Designing a nanobody against holo-[acyl-carrier-protein] synthase

The target was holo-[acyl-carrier-protein] synthase from Bacillales: MIKGIGLDMIDLERVKQVVEKNPRFIERVLTEKEIKQFEKYEGNRKIEFLAGRFAAKEAYAKANGTGFGKHLSFTDVEILQVEDGRPHVTLPVKSGENVFVSITHTARSAAAQVIIEI

The starting nanobody, numbered sequentially along its chain, was: QVQLVETGGGLVQPGGSLRLSCTASGFTFSNYAMNWVRQAPGKGLEWLSGITGKEGKTYYADSVKGRFTISRDNAKNTLYLQMNSLQPDDTAVYFCARENKDDPLEPFDYWGQGTQVTVSS

Structure prediction before any mutation:
């Protein structure tokens, strides 16, 4: 049974500009484990990774029905790339829920979809 | 009402040092990350340094790493920037900025009026 579906999209240029204004954006959005993966990329791939994770976490918050705020922060959601390169939601862990994520990029945008199953 | 007031700017010779202060009021200072940002004449804003509220973790732009030191005194509601080895390229208006907790896409929600730093012979 589907509990919720979330979709989000963000411009890569917008993410690039925010990081240039304040590089702390990276640590506000990414967990320590995600930063380790982020640091393996160079140039535009760093922005694509960061924008993809931002979009995926926004999509998670929409699927969860809460948005971000006092009860859920960006770093409470963790999405790690596993052996075949596919992203997996590793945090939060909620008993009885299965969470699926898909992330895609164009030259200008990142988009992500999250489905939460019960 | 949130207020941020920078002091300590001035004229200094190349190689000199200055210490900037930013006094905060109208909010619980220790709950917010704080930042220094500068704007050189005719240029855009350049983020320089940030410090988290209670843990005091510090971050620096590559352009100032090793020369500038950010610190805070939460008991005095004051943010500091120690600037050493100043060069003419450091000439700018220096702003204190508060991190926006609510929207990471809008990283700063309140700014001071700025203090002028001029590095020249």

All structures and binding effects were computed, not measured, and may be mistaken.

The first variant introduced D102N and L105F into CDR3 of the starting nanobody, the initial template. D102 had grazed target R28, while L105 had nestled among target I10, R14, V18, F25 and F54. I'd call the pair a heavy loser for predicted binding. No reliable pose emerged. Phenylalanine may have crowded this largely hydrophobic pocket, although the substitutions were not separated.

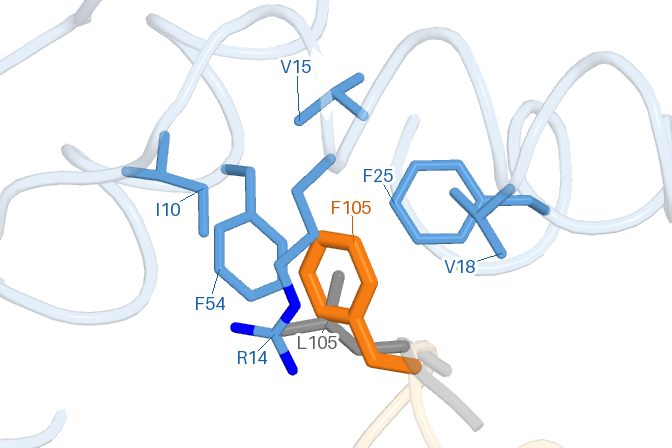
L105F is shown with the old side chain gray, the new one orange, and target I10, R14, V15, V18, F25 and F54 blue. Only one of the repeated predictions is pictured each time, with dashes for its possible hydrogen bonds; the text follows the consensus of the predictions, so the two can differ.

L105H changed only the leucine in that pocket. When modeled, it appeared to impair binding severely. The nanobody could not be placed with confidence, plausibly because a polar ring was a poor replacement for an aliphatic side chain.

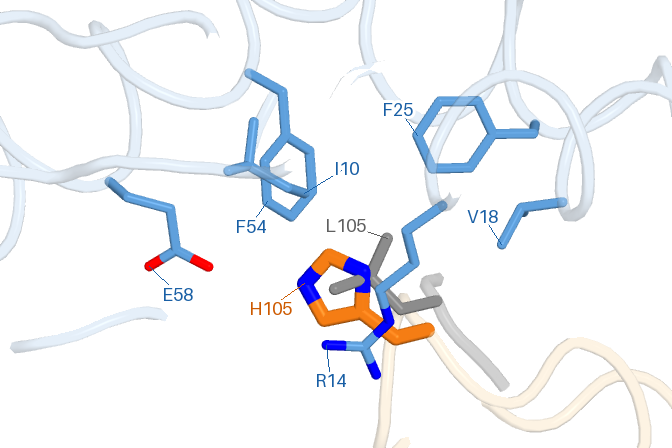
L105H is overlaid on the template's pose near target I10, V18, F25 and F54.

A33V enlarged a CDR1 alanine that had only just reached target R24. Grafting it onto the template improved the predicted grip, and it was carried forward. Valine packed against R24, its added methyl groups probably filling a gap beside the long arginine side chain.

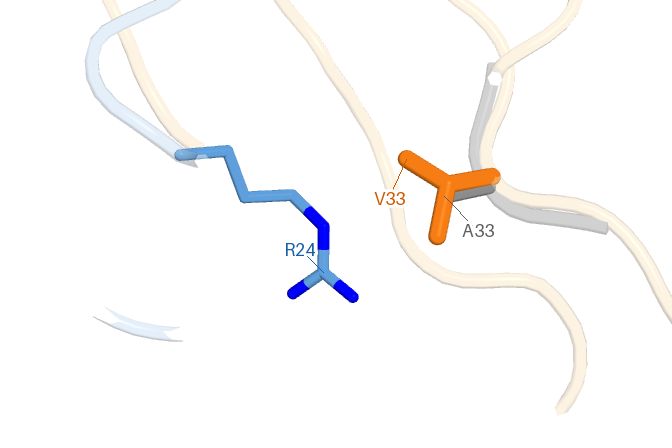
A33V is shown beside target R24.

K101V and P107L altered two CDR3 residues, a lysine that had brushed target R28 and a proline that had rested on target N22. I'd judge this variant a loser for predicted binding, by a wide margin. It gave no dependable pose. Losing proline's backbone constraint may have disturbed the loop, but either substitution could have been responsible.

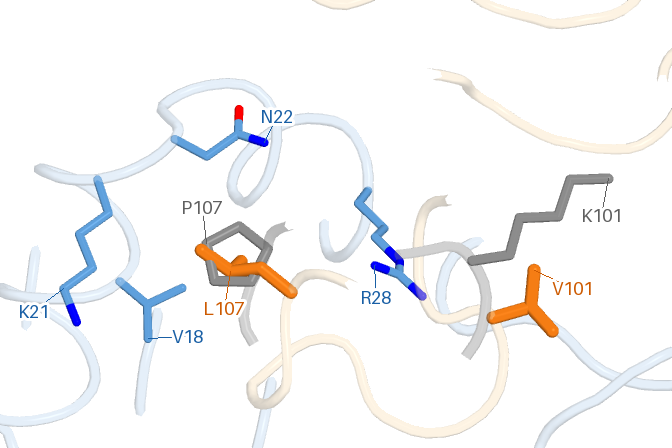
P107L and K101V are shown with target V18, K21, N22 and R28.

K101P replaced the same lysine at the edge of target R28. In the model, it appeared to leave binding about the same, and the template was retained. Proline touched R28 just as lightly, suggesting that the lysine's charge contributed little.

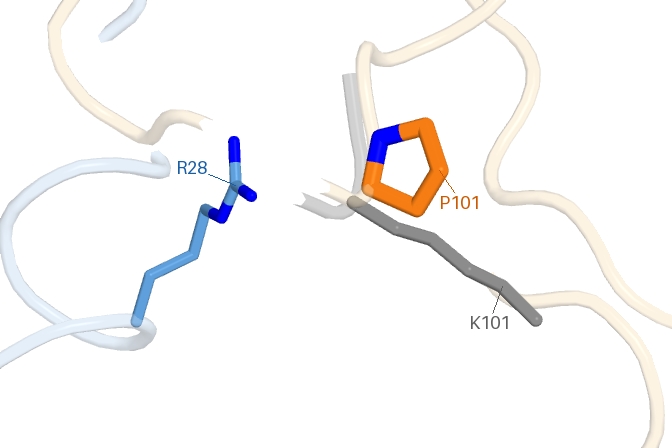
K101P is shown beside target R28.

D103Y and P107W put aromatic rings into CDR3, where D103 had skimmed target R28 and P107 had lain against target N22. Adding them to the template loosened its predicted grip. Y103 packed against target F54, E58 and F74 and hydrogen-bonded to E58, while W107 covered target K21, N22 and P23 and hydrogen-bonded to N22. However, nanobody Y59 and F108 lost their packing on target E27 and N22, respectively. The new contacts may not have repaid the disturbance to existing ones.

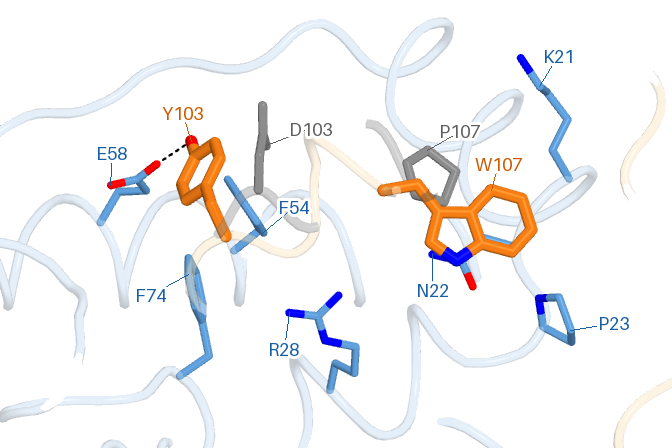
P107W and D103Y are shown with target K21, N22, P23, F54, E58 and F74.

L105Y and E106D changed the pocket leucine and a neighboring glutamate that had lightly touched target R14. I'd call the combination a loser for expected binding. Y105 kept target R14, V18 and F54 but lost I10 and F25, and D106 made no lasting contact. The pose shifted, detaching nanobody K57 and Y59 from target E27. Tyrosine may have been too large to sit as leucine had.

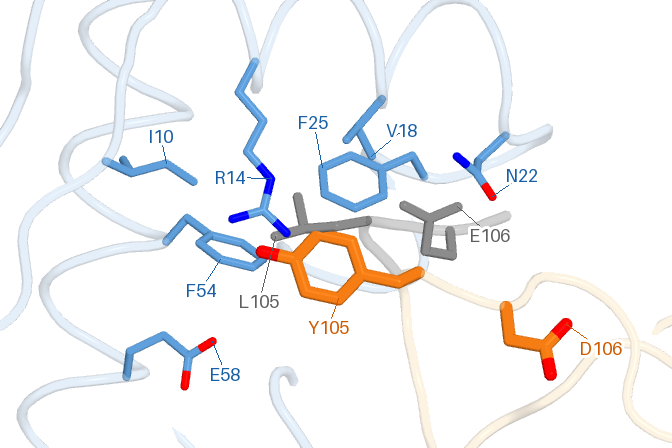
L105Y and E106D are shown with target I10, R14, V18, F25 and F54.

P104A and P107A removed two CDR3 prolines, the first packed against target F25 and F74 and the second against target N22. Modeled together, they appeared to impair binding greatly. A104 gained a backbone hydrogen bond to target R28 but lost F25, A107 made only glancing contacts, and nanobody F108 came away from N22. Less nonpolar surface and a more flexible loop were both plausible causes.

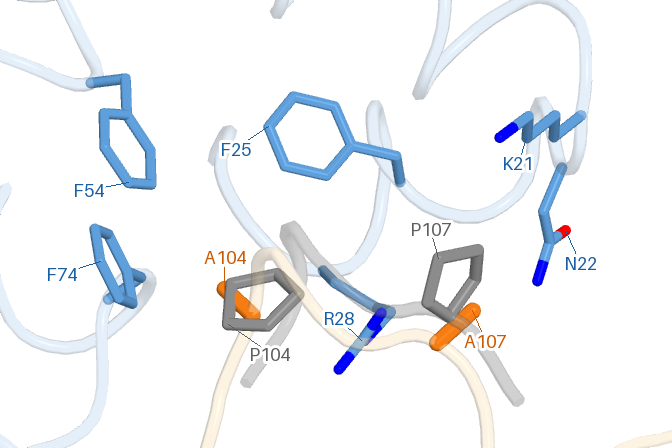
P104A and P107A are shown with target N22, F25, R28 and F74.

E99Y replaced the CDR3 glutamate that had formed salt bridges with target R24 and R28. Placing it on the template sharply loosened the predicted grip. No trustworthy pose was found, probably because neutral tyrosine could not balance the two positive charges.

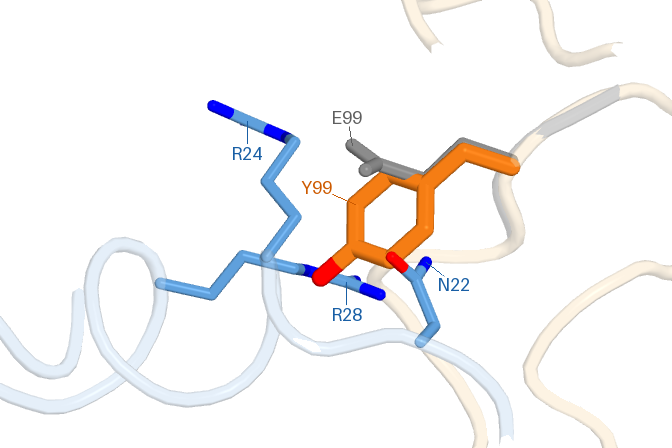
E99Y is overlaid on the template's pose near target N22, R24 and R28.

K57R and P104L changed a CDR2 lysine salt-bridged to target E27 and the CDR3 proline lying on target F25 and F74. I'd call this pair a big winner for predicted binding, and the variant became the template. R57 preserved the salt bridge, while L104 kept both phenylalanines and added packing against target R28. Leucine may have filled this patch more completely, but neither substitution was tested alone.

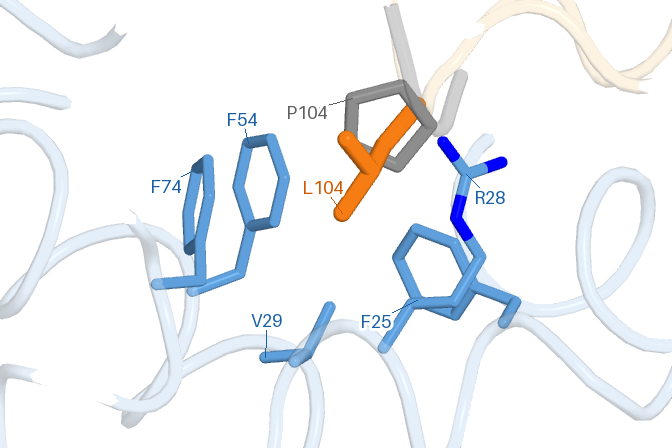
P104L is shown with target F25, R28, V29, F54 and F74.

L105I exchanged the leucine among target I10, R14, V18, F25 and F54 for its isomer. The modeled exchange appeared to impair binding badly. Isoleucine retained every partner except I10. Branching nearer the backbone probably kept it from reaching that residue, suggesting that the pocket selected for shape as well as hydrophobicity.

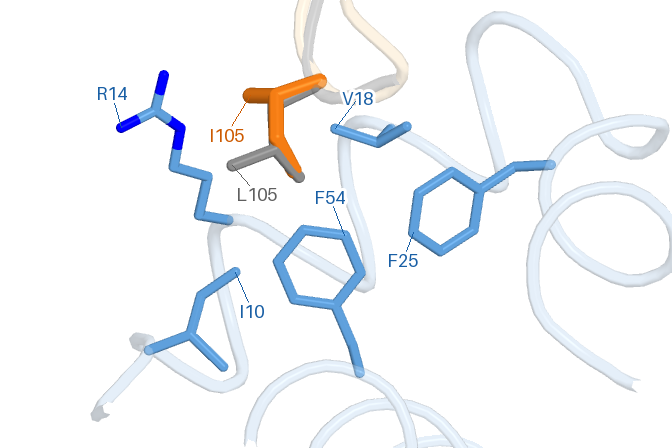
L105I is shown among target I10, R14, V18, F25 and F54.

V33A and L105I combined removal of the valine lying against target R24 with the same pocket substitution. Grafted onto the template, they greatly weakened its predicted hold. A33 scarcely reached R24, and I105 again missed target I10. Since L105I had been very costly alone, it could have accounted for the result.

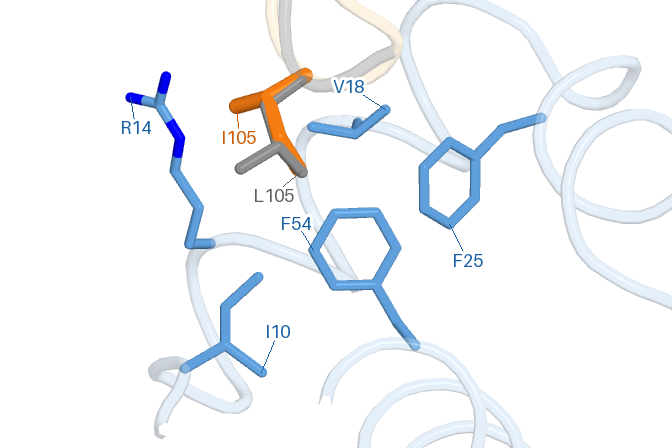
L105I, from the double substitution, is shown with target I10, R14, V18, F25 and F54.

P107S replaced the proline that now rested on target K21 and N22. I'd count it a loser for computed binding. Serine only brushed target V18, K21 and N22, so the proline ring had probably supplied useful packing, loop rigidity or both.

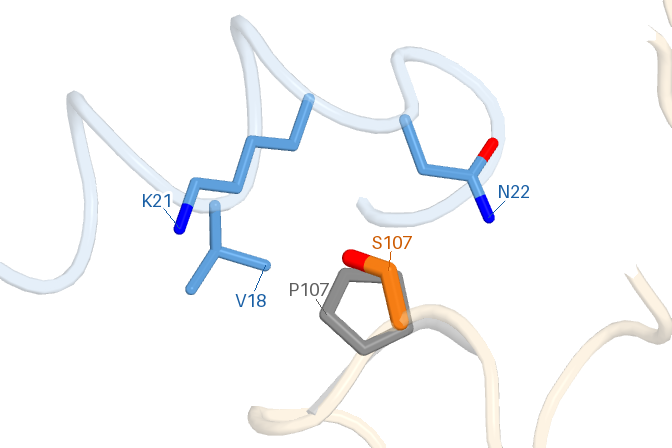
P107S is shown with target V18, K21 and N22.

V33W put tryptophan in place of the CDR1 valine beside target R24. As modeled, it appeared to impair binding drastically. There was no convincing pose. With valine preferred over both alanine and tryptophan, the space seemed to suit a side chain of modest size.

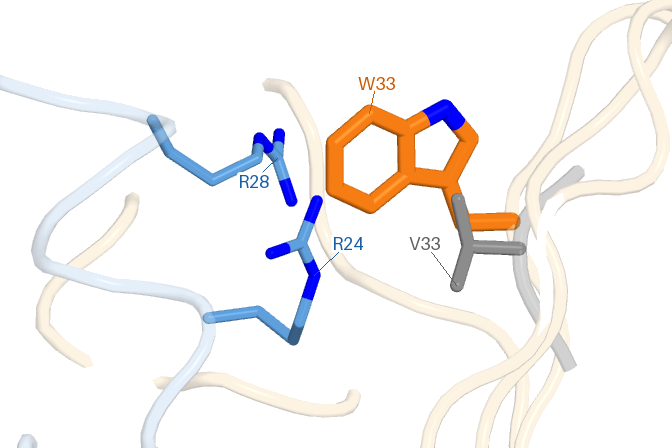
V33W is shown with target R24 and R28.

Y59D was paired with E99Y. Y59, in CDR2, had packed against target R24 and E27 and hydrogen-bonded to E27, while E99 had bridged target R24 and R28. Transferring both substitutions to the template left its predicted grip far looser. No pose could be assigned reliably. E99Y had already been very damaging alone, so the effect of aspartate remained unknown.

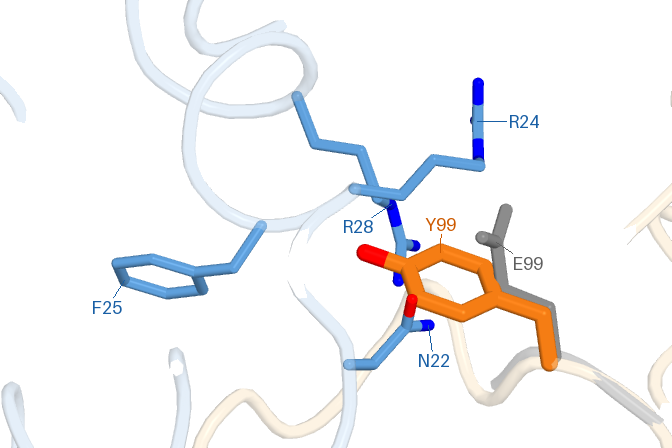
E99Y is overlaid on the template's pose near target N22, R24, F25 and R28.

Y59K and L105E introduced charges in place of the tyrosine on target R24 and E27 and the leucine in the pocket. I'd call this variant a major loser for predicted binding. Its placement was uncertain. Burying glutamate among nonpolar residues was probably costly, and lysine may also have been repelled by R24.

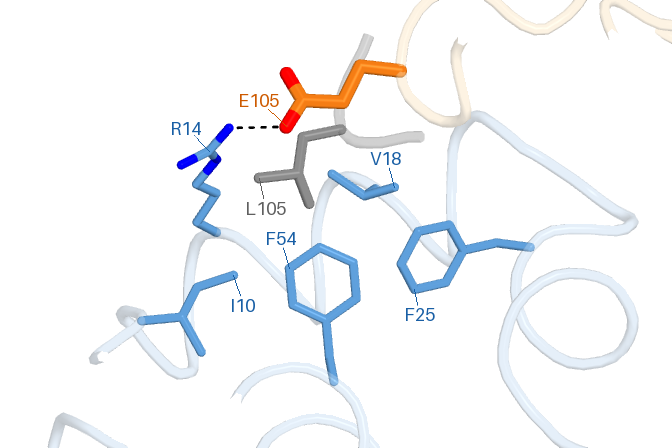
L105E is shown among target I10, R14, V18, F25 and F54.

F108Y added a hydroxyl to a CDR3 ring that had leaned on target K21 and N22. In the model, it appeared to enhance binding, and it joined the template. Y108 kept that packing and hydrogen-bonded to N22 and the backbone of K21. Target N22 also gained a hydrogen bond from nanobody N35 and packing from framework W47. The hydroxyl seemed to find polar partners without sacrificing the ring's contacts.

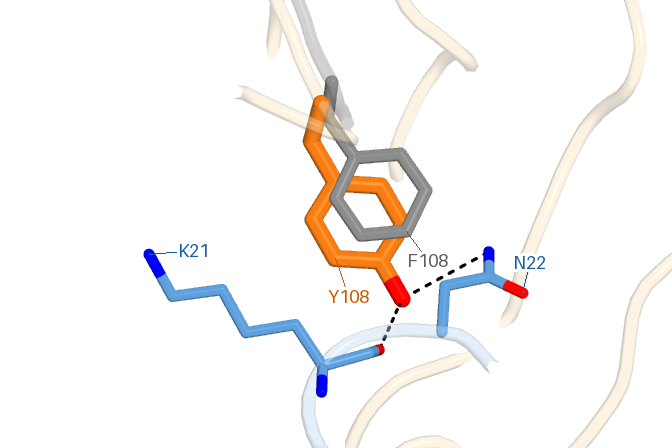
F108Y is shown with target K21 and N22.

Y59G removed the side chain that had spanned target R24 and E27. Introducing it into the template greatly loosened the predicted grip. No credible pose remained, perhaps because glycine offered no packing surface and made CDR2 more flexible.

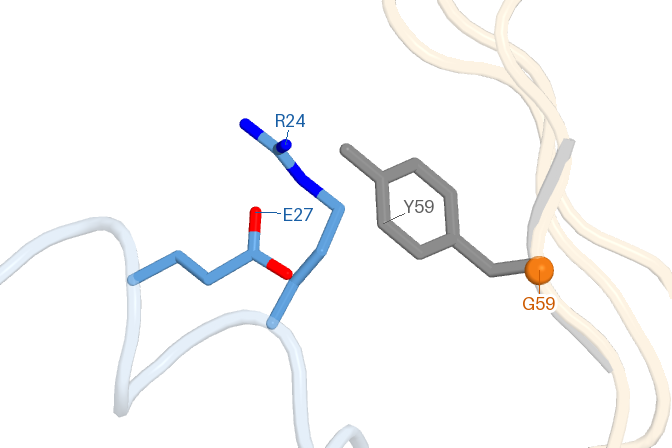
Y59G is overlaid on the template's pose near target R24 and E27.

Y59F removed only the hydroxyl from the same tyrosine, which had hydrogen-bonded to target E27. I'd call it neutral for predicted binding, and the template kept tyrosine. Phenylalanine lost the E27 contacts but still lay against target R24, suggesting that the ring mattered more than the hydrogen bond.

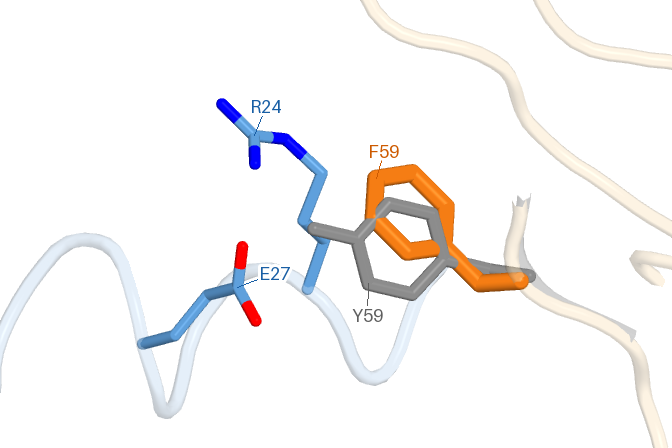
Y59F is shown with target R24 and E27.

The best design carried A33V, K57R, P104L and F108Y. It had a confidently modeled interface and was predicted to bind far better than the starting nanobody.

Its sequence was: QVQLVETGGGLVQPGGSLRLSCTASGFTFSNYVMNWVRQAPGKGLEWLSGITGKEGRTYYADSVKGRFTISRDNAKNTLYLQMNSLQPDDTAVYFCARENKDDLLEPYDYWGQGTQVTVSS

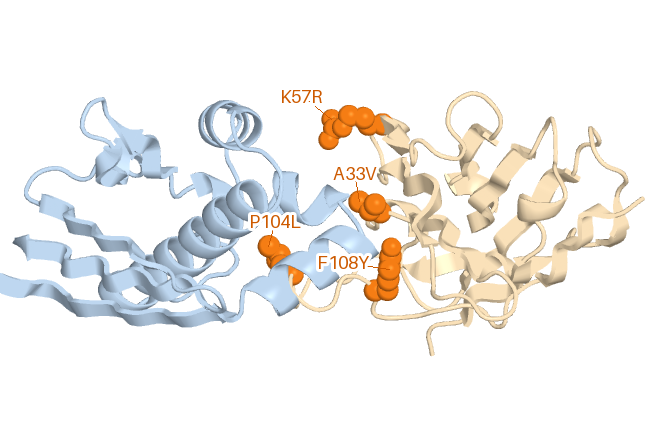
The final complex is shown with the target pale blue, the nanobody pale orange and the substituted side chains as orange spheres.

The predictions favored an interface carried mainly by CDR3. They called for leucine at nanobody position 105, fitted among target I10, R14, V18, F25 and F54, and glutamate at 99, paired with target R24 and R28. Proline at 107 and tyrosine at 108 suited the surface around target K21 and N22. Leucine at 104, against target F25, R28 and F74, was favored together with arginine at 57, opposite target E27. Target R24 was best served by a compact valine at nanobody position 33 and an aromatic ring at 59.

The predictions argued against aromatic, polar or beta-branched replacements at 105, loss of the negative charge at 99, great bulk at 33, and removal of the ring at 59 or the proline at 107. Overall, they favored modest additions of packing or hydrogen bonding that left these anchors in place.